Our target is a phage tail fiber protein from Paenibacillus.

Target sequence: MAALTNYAEARLLNYLFRTGNVYVALYKTNPSDSNTGEEVSGGSYARQLISFGDPTQIADKGTIKNSSDVVFPVATAEWGTIAYVGVTDAATGGNLLAYKAVTNPRAVLISDRVRFLSNEFSVEID

Starting nanobody, numbered sequentially along the chain: EVQLVESGGGLVQPGGSLRLSCAASGRTFNTYDMGWFRQAPGKGRELVASIELRDGKTYYPDSVEGRFTISRDNAKRMVYLQMNSLRAEDTAVYYCAAMERLSEFDQWRYWGQGTQVTVSS

Predicted starting complex, target first:
Amino acid sequence: MAALTNYAEARLLNYLFRTGNVYVALYKTNPSDSNTGEEVSGGSYARQLISFGDPTQIADKGTIKNSSDVVFPVATAEWGTIAYVGVTDAATGGNLLAYKAVTNPRAVLISDRVRFLSNEFSVEID
Amino acid sequence: EVQLVESGGGLVQPGGSLRLSCAASGRTFNTYDMGWFRQAPGKGRELVASIELRDGKTYYPDSVEGRFTISRDNAKRMVYLQMNSLRAEDTAVYYCAAMERLSEFDQWRYWGQGTQVTVSS
Repeated sequence: MAALTNYAEARLLNYLFRTGNVYVALYKTNPSDSNTGEEVSGGSYARQLISFGDPTQIADKGTIKNSSDVVFPVATAEWGTIAYVGVTDAATGGNLLAYKAVTNPRAVLISDRVRFLSNEFSVEID
Repeated sequence: EVQLVESGGGLVQPGGSLRLSCAASGRTFNTYDMGWFRQAPGKGRELVASIELRDGKTYYPDSVEGRFTISRDNAKRMVYLQMNSLRAEDTAVYYCAAMERLSEFDQWRYWGQGTQVTVSS
């Protein structure tokens, strides 16, 4: 089984995350590789556009990080407990490209907010 | 671990103005975004103003935009709500609140005791 080189990892990250619009989606349950999780819905919730900077190598892994803040709308309804985050290729529907568990899941109540500051959202490829 | 104490509430006529103050004590004031909520009888709490720590960016819902102004004085550990053109529907208990950021979550964790604002002729 062949492994990807640093060059190939960077090329894949650029292709997947920097050649078109991609969005952050919030999930209440594990989406899994098959995108079967329960995404947040209702109130002001909407997926948010994310921009990534150039791939780099961190701990021998191709890594890409958001180049600017990603700020969700202030919640106007209870969004539930956010346990996973994902990156999709469309503002609605579309395909799940990557996902990860939230380290400390929390219930998002009315008037709470979710945001990822620049460099706080990363995707790795090994 | 921040304590918030509101003041400045009272009775005012429609069209009048009132300025609420919120004094913060305890742990570092300069680590929190601040906001004002109100709660009328039989209603849930409603955010009416917020101000971000880092860049001073403010938020107001449509119901009060143009009439209410939030400001903060970090040196005095004070947050203010200037309320102009008051209406009967602004009658509520007003609460000062502090937002704590925990990883990617911004949550309103600390609350004052509230101050009553009554708008009536």

Every structure and outcome here is a model's prediction, and none has been checked by experiment.

## E104F

Swapping in E104F, in CDR3, is predicted to make the nanobody a stronger binder. The glutamate lies against target V114 and F116, with a backbone hydrogen bond to R115. Phenylalanine keeps all that and also reaches target V102. A ring probably suits this greasy patch better than a charge does. This variant becomes our reference, the design to beat.

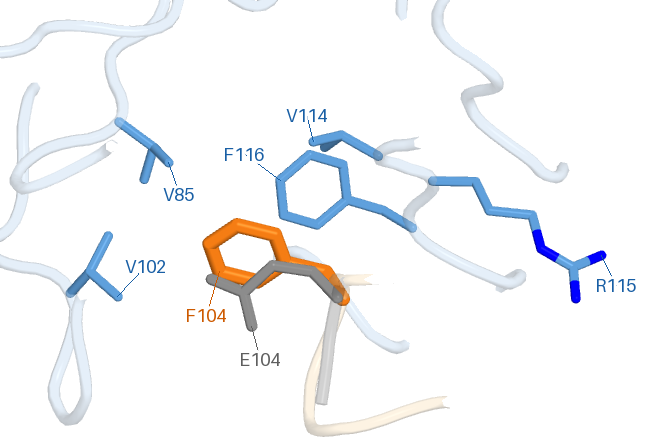
E104F beside target V102, V114 and F116, with the old side chain gray, the new one orange and target residues blue. Here and below, any dashes link polar atoms that lie close in one sampled model; the text follows the consensus of the predictions, so the two can differ.

## R101N

When R101N is introduced into the reference, predicted binding is greatly weakened. This CDR3 arginine forms a salt bridge with target E120, rests against L117 and R115, and hydrogen-bonds to the R115 backbone. Asparagine, short and neutral, only grazes R115.

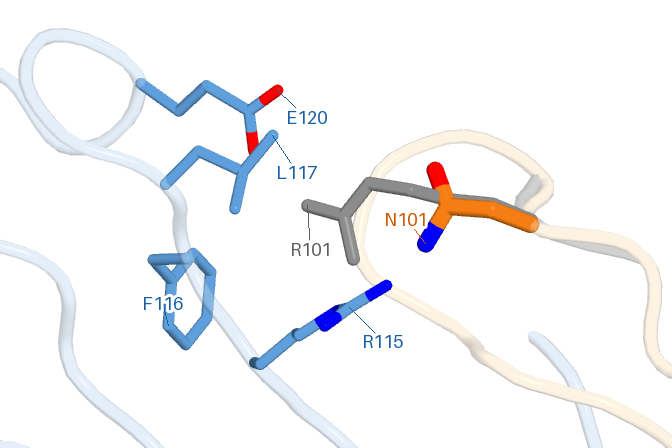
R101N with target R115, L117 and E120.

## R101E

Modelled binding with R101E worsens sharply. You might expect a charge reversal to help, since the arginine sits near the target's positive R115. Glutamate does pair with R115, but it gives up E120 and L117, apparently a poor trade.

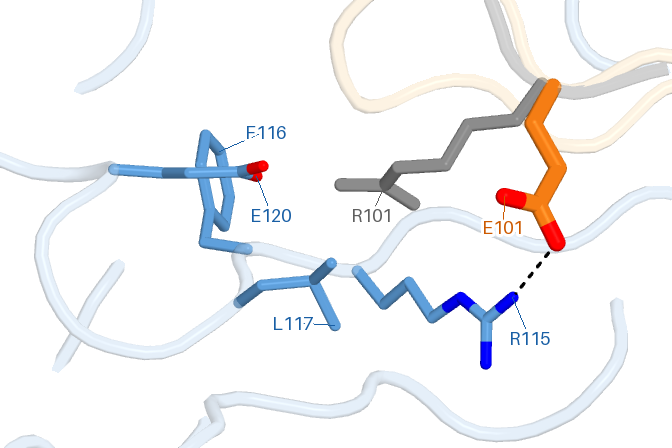
R101E with target R115, L117 and E120.

## D106L

In the presence of D106L, in CDR3, computed binding appears enhanced. Aspartate forms a salt bridge with target R115. Leucine instead lies along both R113 and R115, keeping the backbone hydrogen bond to R113. Remember that arginine has a hydrocarbon stem, which leucine may be covering. Meanwhile, binder E52 takes over the pairing with R115. The reference is now E104F/D106L.

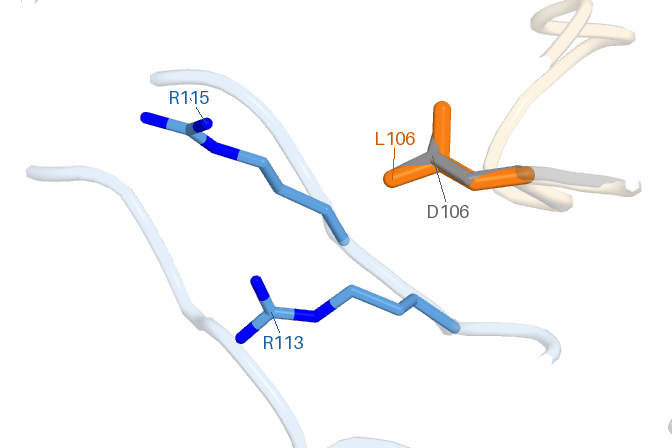
D106L with target R113 and R115.

## R101H

Given R101H, the variant is expected to fall short of the reference in binding. Histidine hydrogen-bonds to target R115 but loses arginine's contacts with L117 and E120. It is probably too short, and too seldom charged, to stand in.

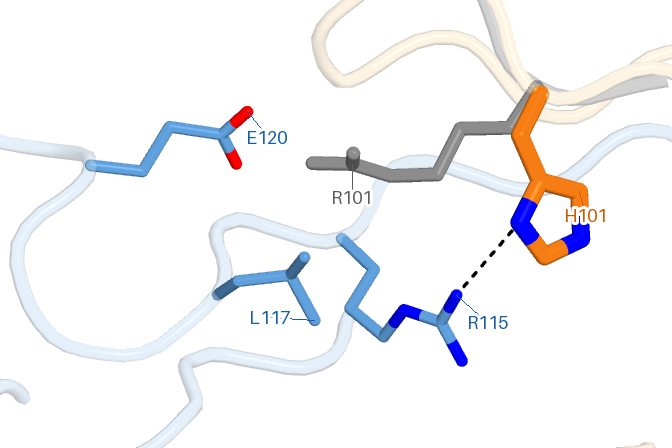
R101H with target R115, L117 and E120.

## W108L

Swapping in W108L, in CDR3, is predicted to leave a much weaker binder. Tryptophan rests against target S111 and hydrogen-bonds to its backbone. Leucine, with no side-chain donor, makes only a backbone hydrogen bond to target D112. The nanobody shifts, and its framework residues F37 and L47 lose S111 too, suggesting that the tryptophan anchors this region.

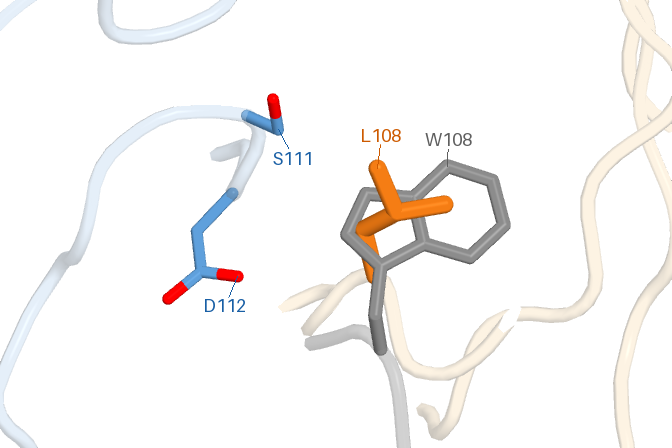
W108L with target S111 and D112.

## L106T

When L106T enters the reference, predicted binding is weakened. Threonine adds a hydrogen bond to the backbone of target R113 but loses leucine's contact with R115. Covering both arginines seems to be worth more than that extra bond.

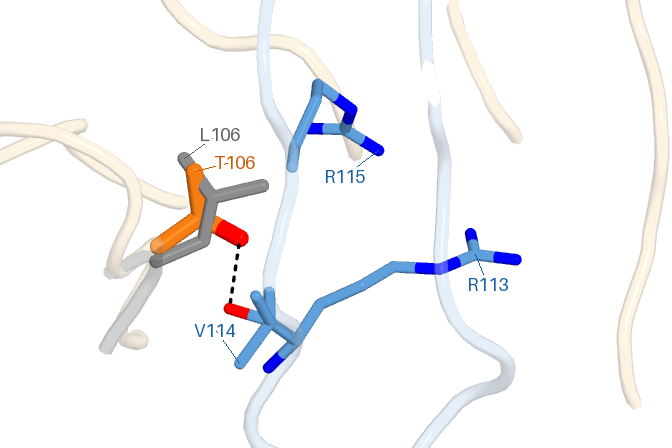
L106T with target R113 and R115.

## E52K

Modelled binding with E52K, in CDR2, worsens. Glutamate forms salt bridges with target R113 and R115. Lysine removes them and places a positive charge near R115, so repulsion is a likely contributor. Binder Y59 also loses touch with target V74.

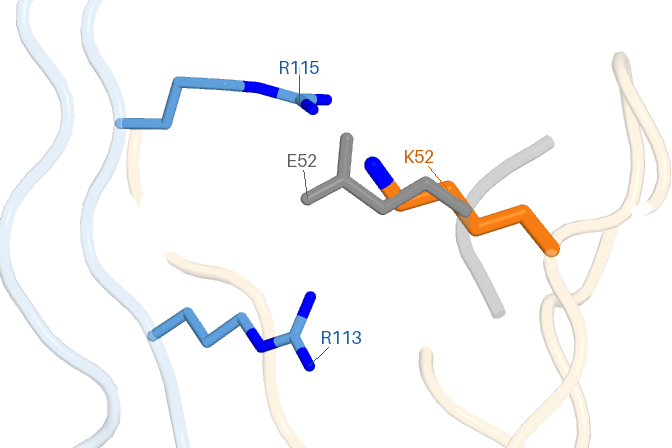
E52K with target R113 and R115.

## F105W

With F105W, in CDR3, computed binding appears greatly diminished. Phenylalanine nestles among target I82, V102, R106 and V108. Tryptophan picks up P105 but loses I82 and V108, while binder F104 loses its contact with target V85. The larger ring may simply not fit.

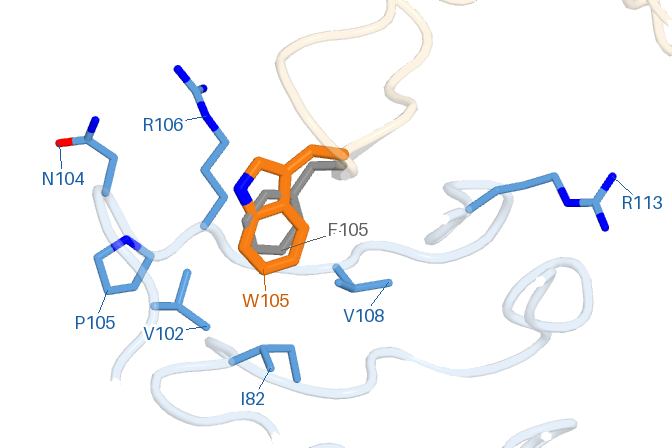
F105W with target I82, V102, P105, R106 and V108.

## F105I

Given F105I, the variant is expected to roughly equal the reference in binding. Isoleucine keeps target R106 and V108 and lets go of I82 and V102. But the binder's neighboring F104 now reaches I82, which may compensate. So a ring seems optional here, though we keep F105.

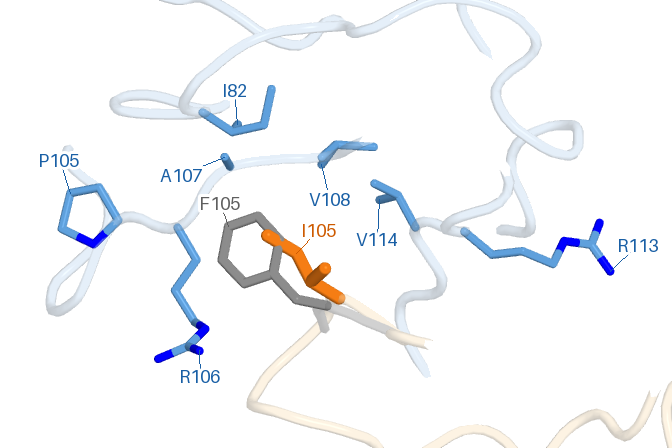
F105I with target I82, R106 and V108.

## F105Q

Swapping in F105Q is predicted to give a far weaker binder. The model cannot place this variant reliably on the target, so we have no new contacts to read. Plausibly, a polar amide is a poor substitute for phenylalanine among target I82, V102 and V108.

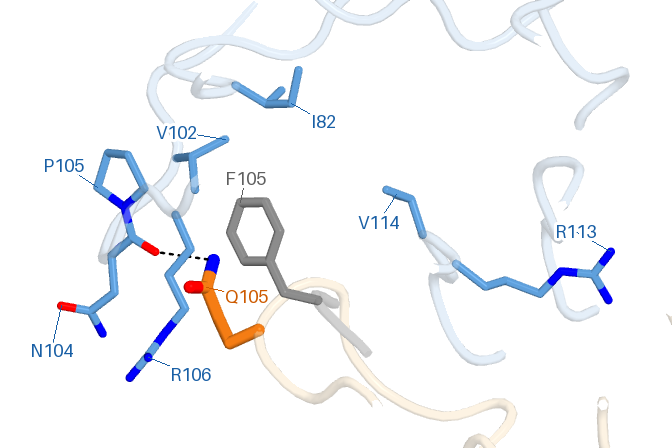
F105Q with target I82, V102 and R106.

## F104G

When F104G is introduced, predicted binding drops steeply. The backbone hydrogen bond to target R115 survives, but the ring's contacts with V85, V102, V114 and F116 vanish. Backbone pairing alone seems insufficient, and glycine may also loosen the loop.

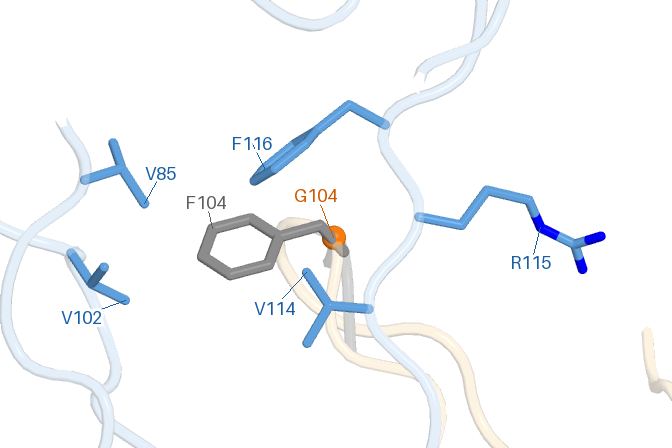
F104G with target V85, V102, V114, R115 and F116.

## R101I

Modelled binding with R101I worsens. Could a hydrophobic side chain at least keep target L117? This one loses both L117 and E120, and merely brushes R115. Binder E52 also loses its salt bridge to target R115.

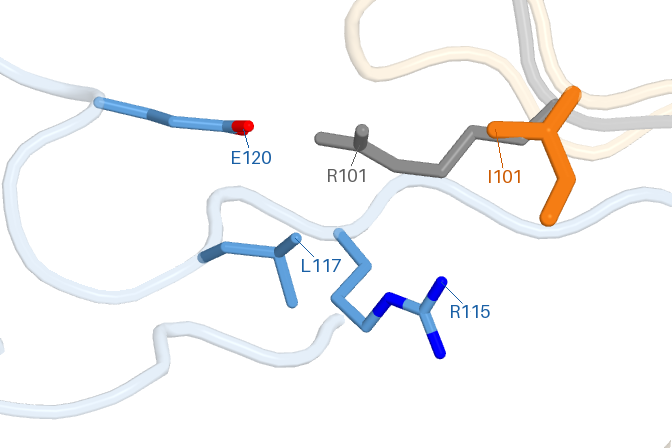
R101I with target R115, L117 and E120.

## L106I

In the presence of L106I, computed binding appears diminished. Isoleucine touches target R113 and R115 and keeps the backbone hydrogen bond, just as leucine does, so the local contacts don't explain this. Like threonine, it branches next to the backbone, which might fit less comfortably.

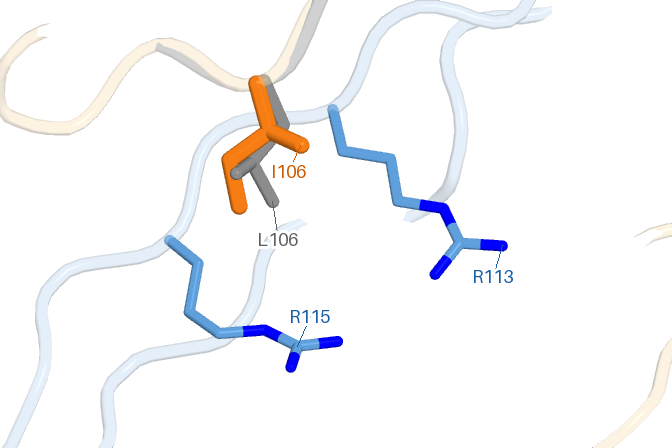
L106I with target R113 and R115.

## R101Y

Given R101Y, we expect binding to fall short of the reference. Tyrosine leans against target R115, but arginine's contact with L117 and salt bridge to E120 are gone. Bulk apparently cannot replace a long, flexible chain with a positive tip.

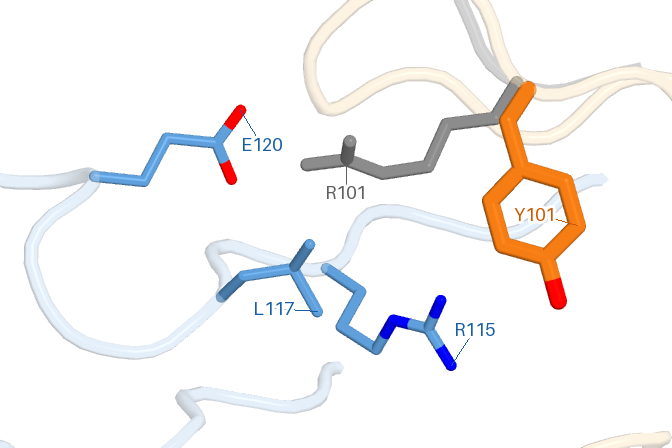
R101Y with target R115, L117 and E120.

## N30S

Swapping in N30S, in CDR1, is predicted to leave an about equally good binder. Neither side chain makes lasting contact with the target, which probably explains the indifference. We keep N30.

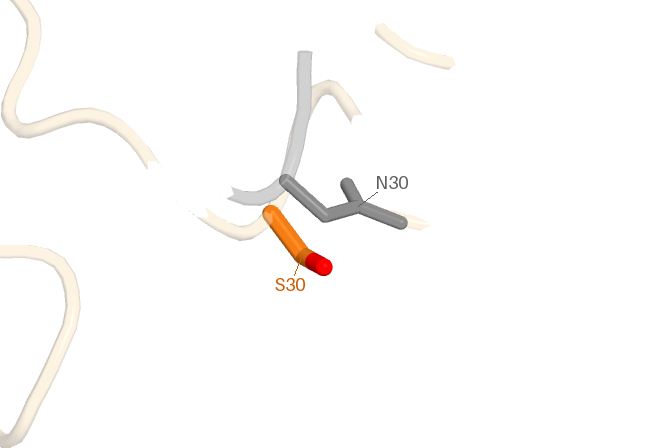
N30S, with no target residue close enough to be drawn.

## E52V

When E52V is introduced into the reference, predicted binding improves. Glutamate's salt bridges to target R113 and R115 go, and valine settles against R115. Binder D33, in CDR1, now pairs with R113. Perhaps D33 supplies enough countercharge, while valine adds nonpolar contact without lysine's repulsion. We carry this edit forward.

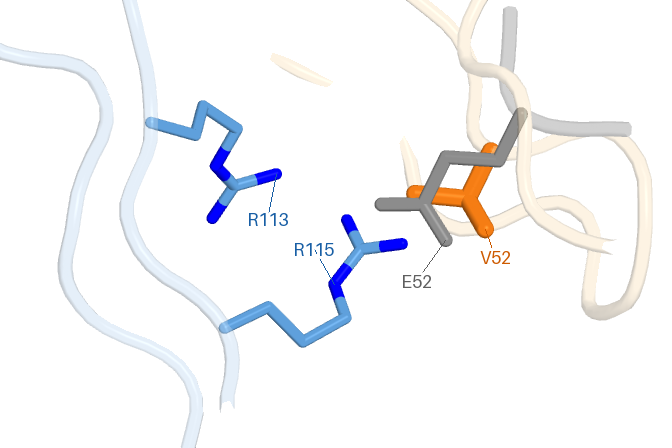
E52V with target R113 and R115.

## What this target wants

Our best design is E52V/E104F/D106L, predicted to bind far better than the starting nanobody, with a confidently modelled interface.

Final sequence: EVQLVESGGGLVQPGGSLRLSCAASGRTFNTYDMGWFRQAPGKGRELVASIVLRDGKTYYPDSVEGRFTISRDNAKRMVYLQMNSLRAEDTAVYYCAAMERLSFFLQWRYWGQGTQVTVSS

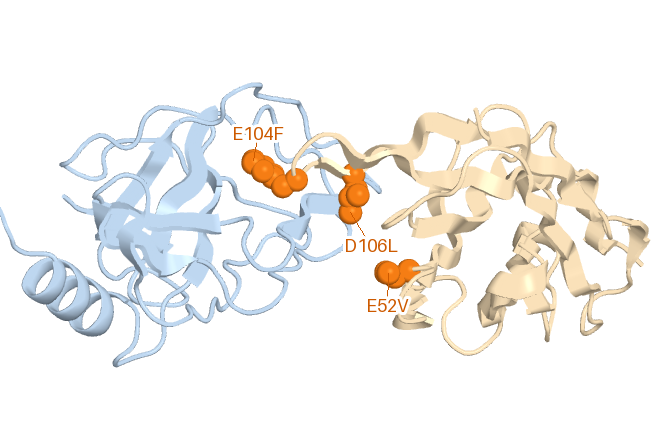
The whole final complex, with the target pale blue, the binder pale orange and side chains that differ from the start as orange spheres.

So what do the predictions favor? CDR3 carries most of the interface, with the backbones of binder positions 104 and 106 hydrogen-bonded to the target strand containing R113 and R115.

On the nonpolar side, they favor phenylalanine at binder 104, against target V102, V114 and F116, over glutamate or glycine. Binder 105 needs a hydrophobic side chain of moderate size, phenylalanine or isoleucine; avoid tryptophan and glutamine.

At the flanks, they favor keeping binder R101, which reaches target L117 and E120 as no tested replacement does, and binder W108, whose bulk and hydrogen bonding seem to secure target S111.

Finally, around target R113 and R115, they favor nonpolar cover over additional acids: leucine at binder 106 and valine at 52, with binder D33, itself never varied, pairing with both arginines. Avoid threonine or isoleucine at 106, and lysine at 52.